# A minibinder against a Bacteroidota 2'-5' RNA ligase family protein

The target is a 2'-5' RNA ligase family protein from Bacteroidota, and the binder has 72 residues.

Target sequence: MARKRYYIACIPKEPLYNQIFEEQRYLQTAYGLKAMFNSPPHITLHRPFEWEEHKEDVLMQMLGSFKLNAPIDLKLNGYDGFPKRVFYIRVAPCDILNETYFMLRSHVRINLGLTNEFSNAYGFKPHITLAFRDLKPRQYDAIITEFANKVFAATFHVNELSLLKHHTVWTSIYTFGNPNTHSL

Starting binder: DDDDDVTPEELLARMKWMGVSIDDIPEAELLRFAKAFIEQADDEGILGDRELSEAELDALADEFAAFLERQR

This is the structural model for those sequences.
Amino acid sequence: MARKRYYIACIPKEPLYNQIFEEQRYLQTAYGLKAMFNSPPHITLHRPFEWEEHKEDVLMQMLGSFKLNAPIDLKLNGYDGFPKRVFYIRVAPCDILNETYFMLRSHVRINLGLTNEFSNAYGFKPHITLAFRDLKPRQYDAIITEFANKVFAATFHVNELSLLKHHTVWTSIYTFGNPNTHSL
Amino acid sequence: DDDDDVTPEELLARMKWMGVSIDDIPEAELLRFAKAFIEQADDEGILGDRELSEAELDALADEFAAFLERQR
């Protein structure tokens, strides 16, 4: 009885995917950072959870009944960090994304029985990680100094969500939530 | 390395960064909250590069809950 790890995220389409991936490659070349490559570029909507692998079709079926109300246009605006642990691309505030987060949380709780946090005690702070886990304090300080005057500006178009599964790295195994798709 | 270990002060700063106020957490719920928070922090990669055992994560949660109790 194998339990595997999954999470749910927005994954950018090209060309934004490669634009963000190039930022991550730069950090690898300049600073030796590589932990971010365990996932594709993403905004997390539901943190990792465990599920029985032989019931993966049930997981996908229940997620497939979730729909976004409409496509979402997110503004990416510059860089920020959580000192001295995480460096990321900032996501501008978006009420529709916040609503989507709470709708998805409710859907997952009701349909899959996944409840692993206090109700609304946790905040939702969307971001796109560029460096974390293997980031050391002196590297963080150097990166913040280097990026202080750099600009990143883009629109992240979201019309579907991705279910990622952990094997050696995280890979998308299923997409869902497109408001223009009719489930049966 | 001990320099890579997260401190309760850093975890509190993370709570504030997330917009979570200690005033919203009943005292009786502090340990449950701390455990969930530590699990989320581990997922987000802020506990450092070293892979922590279940026992180490539990100990960190106990320490953080005690720290939060002292902050009230």

On the binder's first helix, R14 and W17 lie against target F82, and E10 pairs with target R85. On its second helix, F33 rests on target F118 and Y122, Q40 on target R47, and D43 on target P48. The following loop runs past target R85 and R133.

All structures and binding effects here are computed and would need confirming by experiment. Each candidate is compared with the template, the best design so far, and swaps always refer to binder residues.

## The helices and the acidic turn

The predicted effect of R14Q with E29K on binding is strongly negative. R14 lies on target F82, while E29 has no lasting partner. The variant cannot be placed reliably, so whether the shorter glutamine or the charge reversal is responsible stays open.

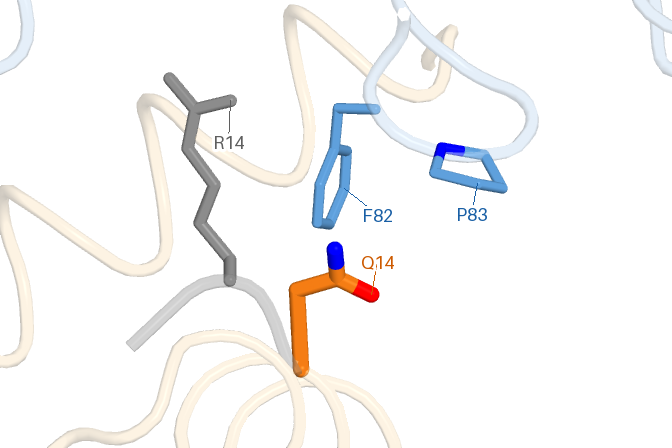
R14Q, with the variant overlaid on the earlier pose near target F82 and P83, shows the old side chain in gray, the new one in orange and target residues in blue. Here and below, any dashes link polar atoms that lie close in one sampled model; the text goes by what most predictions agree on, which may be fewer bonds.

Introducing F33R and D49E is expected to lower binding. The arginine gives up the phenylalanine's contact with target F118 and Y122, and E49 loses the aspartate's faint touch on target R133, D134 and K136. The binder also sits differently, perhaps because a charged side chain suits that aromatic surface poorly.

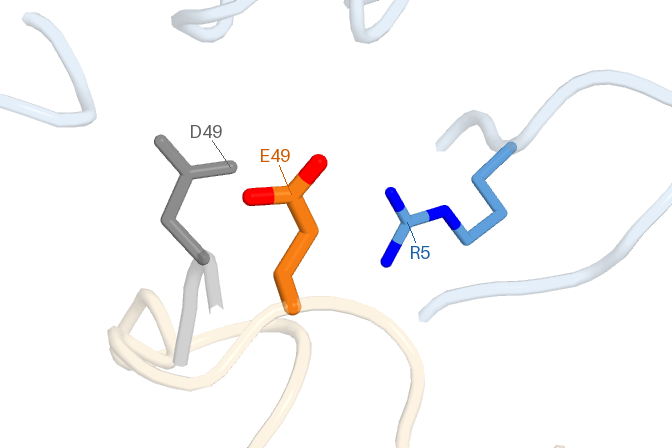
D49E is shown with target R5, the old binder overlaid on the new pose.

Together, D43E and E44D make the binder bind better in the prediction. The longer E43 trades a salt bridge with target R5 for one with target R47, stays on target P48 and adds a backbone hydrogen bond with target R133. Position 44, which only grazed target V86 and F132, now pairs with R47 too, and binder Q40 gains a backbone hydrogen bond there. Gathering acids around this arginine is the likely benefit, and both swaps enter the template.

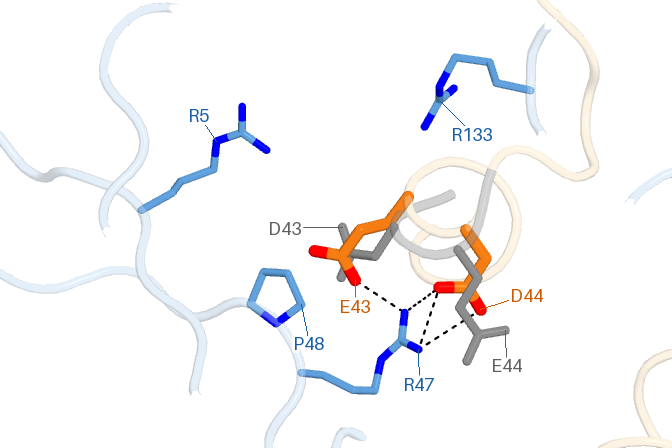
D43E and E44D appear with target R5, R47, P48 and R133.

Under F33S with D49E, the modelled interaction is disfavoured. Serine loses the contact with target F118 and Y122. E49 still lies on target D134 but drops the main-chain hydrogen bond with target R133. The backbone hydrogen bonds that binder Q40 and E43 had just gained also go, and a new salt bridge from binder E51 to target R5 evidently does not compensate.

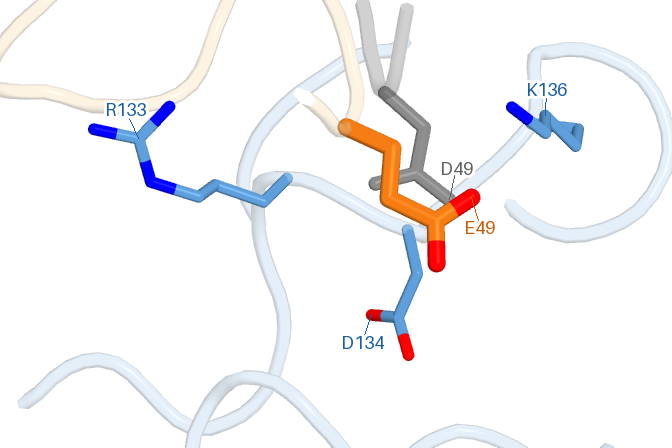
D49E is seen beside target R133, D134 and K136.

If W17L and Q40D are introduced, the predicted verdict is severe impairment. W17 spreads across target F82, Y88 and K125, while Q40 hydrogen-bonds to target R47 and the backbone of target F118. No dependable pose remains. Both replacements are smaller and may fall short of those partners.

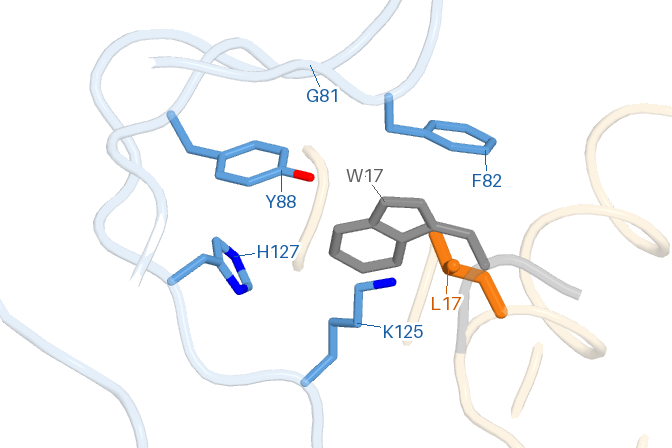
W17L is overlaid on the earlier pose, among target G81, F82, Y88, K125 and H127.

## The aromatic patches and the amino terminus

The candidate with E10W and E51G is predicted to bind more tightly than the template. W10 gives up the glutamate's salt bridge with target R85, instead lying against that arginine and target F82 and hydrogen-bonding to the backbone of target P83. Position 51 has no stable contact before or after.

Binder D5 takes over the pairing with R85, and binder M18 settles on target G123 and bonds main chain to main chain with target F124. Binder D4 and W17 lose backbone hydrogen bonds, and F33 leaves target Y122. The broad indole is a plausible source of the gain, though it is not tested alone. Both swaps are carried forward.

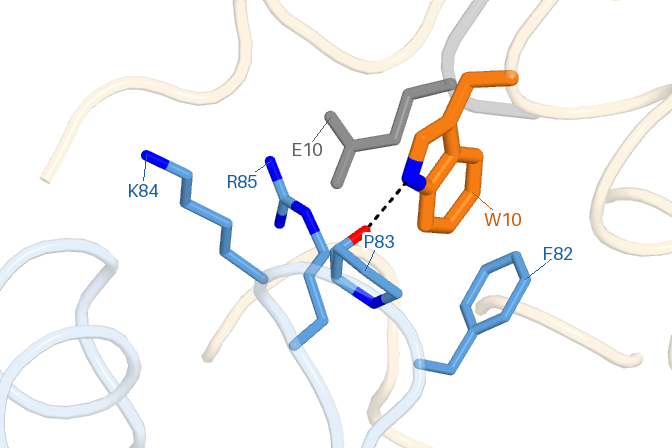
E10W is drawn with target F82, P83, K84 and R85.

For R32L with D44F, the computed effect on binding is negative. Leucine touches target F118 just as the arginine does. F44 lies against target R47 and P48 but cannot make the aspartate's salt bridge, and binder G45 loses its main-chain bond to target R133. This suggests that charge serves position 44 better than bulk.

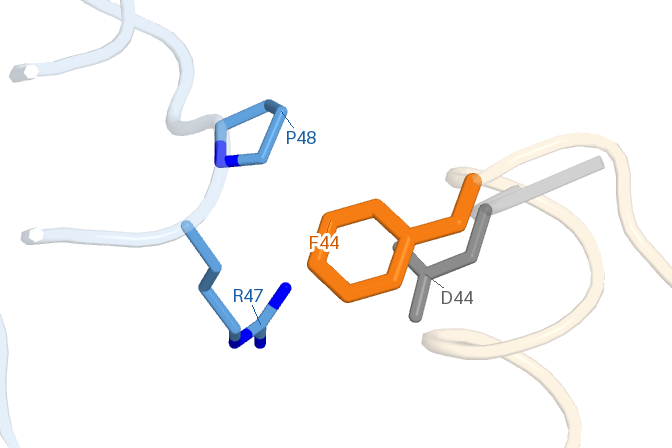
D44F sits next to target R47 and P48.

Introducing D1S and E29D is expected to leave binding about the same. Serine lets go of target K136, and D29 keeps the glutamate's contact with target F118 while coming near the like charge of target E117. Neither change seems to matter much, and the template stays as it is.

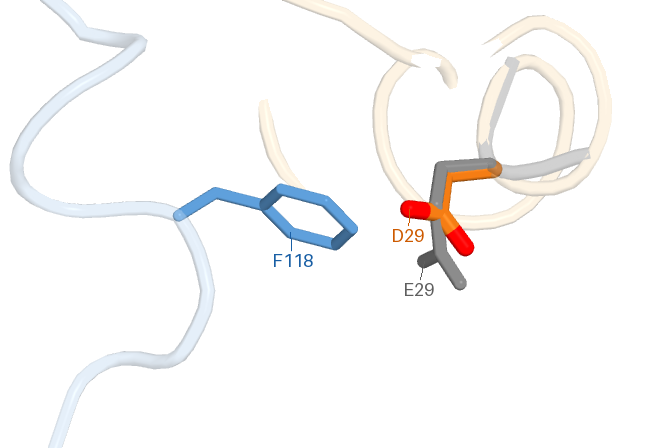
E29D is shown against target F118.

V6E with E29H makes the binder bind far worse in the prediction. V6 only brushes target R85, and E29 lies on target F118. The variant has no reliable placement, which these modest contacts do not explain.

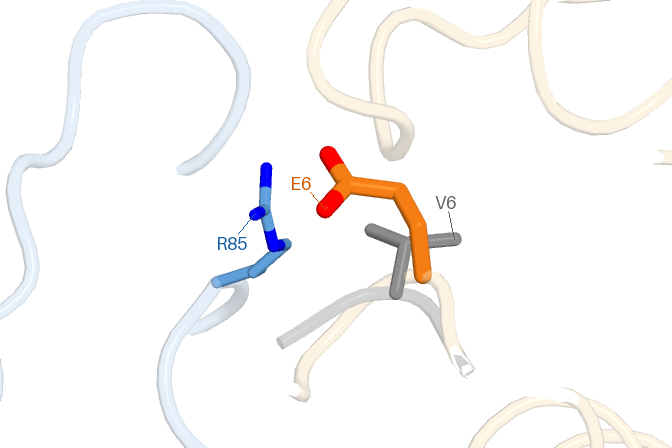
V6E is overlaid on the earlier pose near target R85.

Under E29G with F33L, the predicted interaction is disfavoured. Glycine loses the contact with target F118, and leucine keeps F118 but no longer reaches target A121. Less of this patch is covered, and the glycine may also loosen the helix.

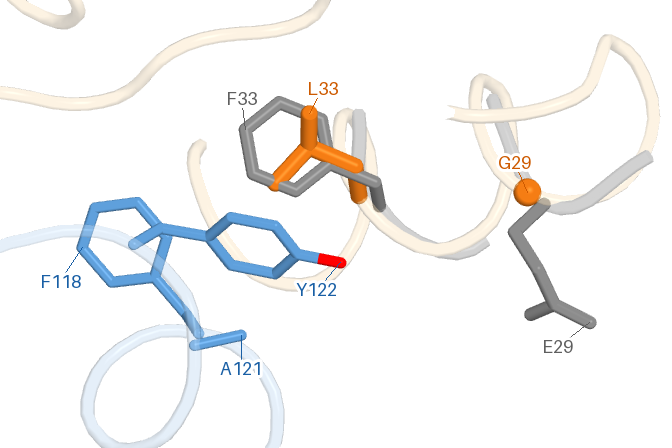
F33L and E29G appear with target F118, A121 and Y122.

## The backbone contacts and the second helix

If M18T and G45V are introduced, the computed result is a large impairment. M18 and G45 make main-chain hydrogen bonds with target F124 and R133 respectively, and the variant finds no convincing pose. Both new residues branch at the beta carbon, which could hinder such close backbone approaches.

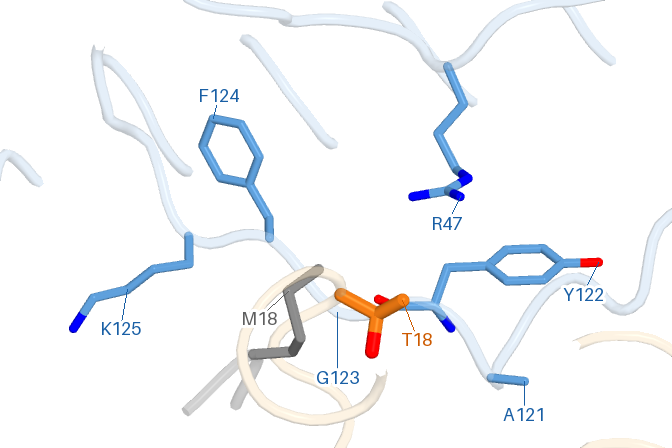
M18T is overlaid on the earlier pose, with target R47, A121, Y122, G123, F124 and K125.

With Q40L and L47Y, the binder is predicted to bind much less tightly than the template. Q40 hydrogen-bonds to target R47 and lies on target Y122, while binder L47 makes a backbone hydrogen bond with target R85. Again the pose is uncertain. Leucine lacks the glutamine's polar tip, and tyrosine may crowd the loop.

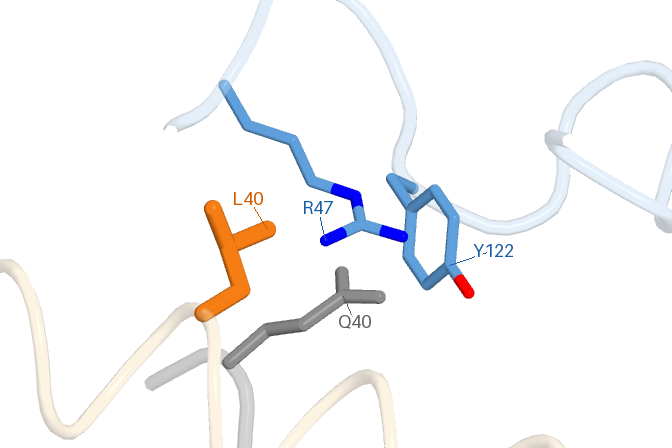
Q40L is drawn beside target R47 and Y122.

The modelled effect of M18L with F33I is negative. L18 moves onto target Y122, giving up target G123 and the main-chain bond with target F124. I33 keeps target F118 but loses target A121. Binder F37 and Q40 replace E29 and R32 on F118, and binder D2 pairs with target K136, but this reshuffling apparently does not cover the losses.

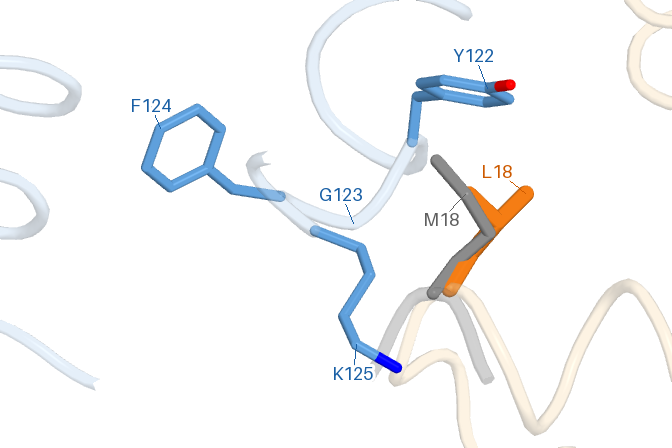
M18L is seen with target Y122, G123, F124 and K125.

Introducing A36T and I46V is expected to raise binding. Alanine only skims target F118, whereas threonine rests against it, and valine preserves the isoleucine's contact with target V86. Fuller coverage of F118 is the simplest reading, although the swaps are not separated. Both join the template.

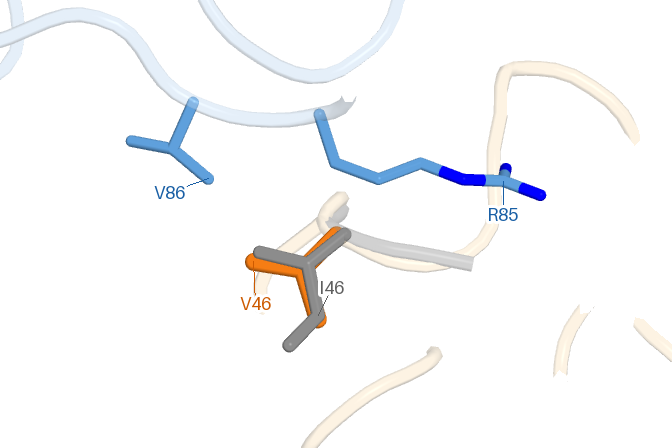
I46V is shown near target R85 and V86.

## The arginine-lined edge

D24K with Q40K makes the binder bind far worse in the prediction. Position 24 goes from no regular contact to grazing target N120. K40 still lies on target R47 but loses the backbone hydrogen bond, and puts a positive charge beside the arginine. That may be why binder E43 loses its salt bridge there and binder G45 and D49 lose contacts with target R133, although binder F37 gains target Y122.

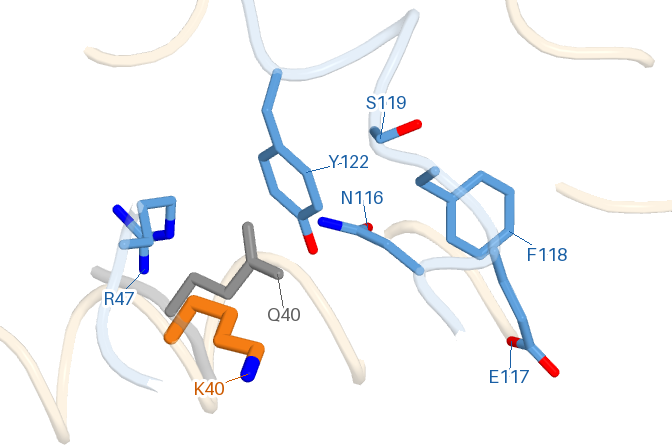
Q40K appears with target R47, N116, E117, F118, S119 and Y122.

Under V46D with G48Q, the computed interaction is strongly disfavoured. D46 leaves target V86 for a backbone hydrogen bond with target R85, and Q48, like the glycine, scarcely meets R85. Binder G45 and L47 lose their backbone bonds with target R133 and R85, while binder D4 replaces D5 on R85. The loop probably needs a nonpolar residue at 46, glycine's flexibility at 48, or both.

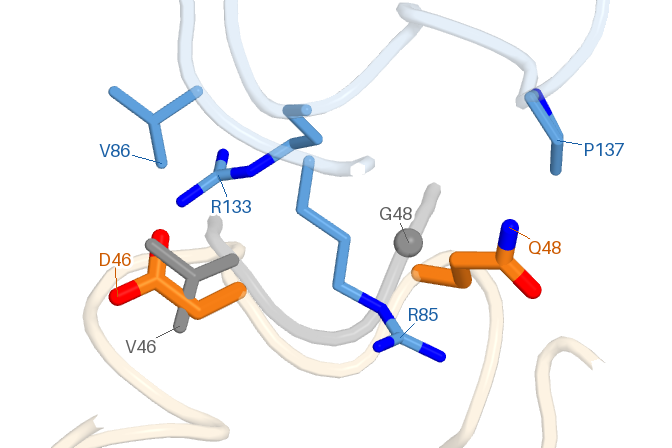
V46D and G48Q are drawn with target R85, V86, R133 and P137.

## What this target wants

The best design overall carries E10W, A36T, D43E, E44D, I46V and E51G. It is predicted to bind far better than the starting design, with a confidently modelled interface.

Final binder: DDDDDVTPEWLLARMKWMGVSIDDIPEAELLRFAKTFIEQADEDGVLGDRGLSEAELDALADEFAAFLERQR

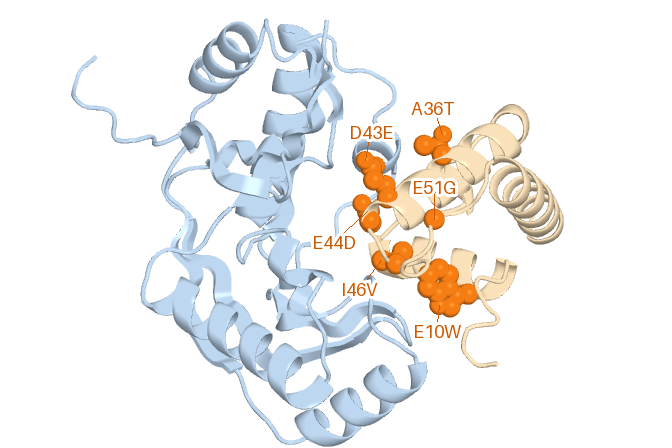
The final complex shows the target in pale blue, the binder in pale orange and the side chains that differ from the start as orange spheres.

Since the swaps come in pairs, preferences at single positions are inferences. On the first helix, the predictions favor large side chains around target F82: tryptophans at binder positions 10 and 17, with R14 between them and M18 against the target's backbone at F124. On the second helix, they favor F33 and T36 over target Y122 and F118. Every candidate that replaces F33 is predicted to bind less well.

Around target R47, they favor a neutral, hydrogen-bonding glutamine at binder position 40, glutamate at 43 and aspartate at 44. In the binder's loop, they favor glycines at 45 and 48, a small nonpolar residue at 46 against target V86, and L47 and D49 preserving backbone bonds with target R85 and R133. Binder D5 supplies an acid for R85.

They argue against shrinking the aromatic side chains, placing positive charge beside target R47, trading the acid at binder position 44 for bulk, and adding bulk or charge where the loop meets the target's backbone.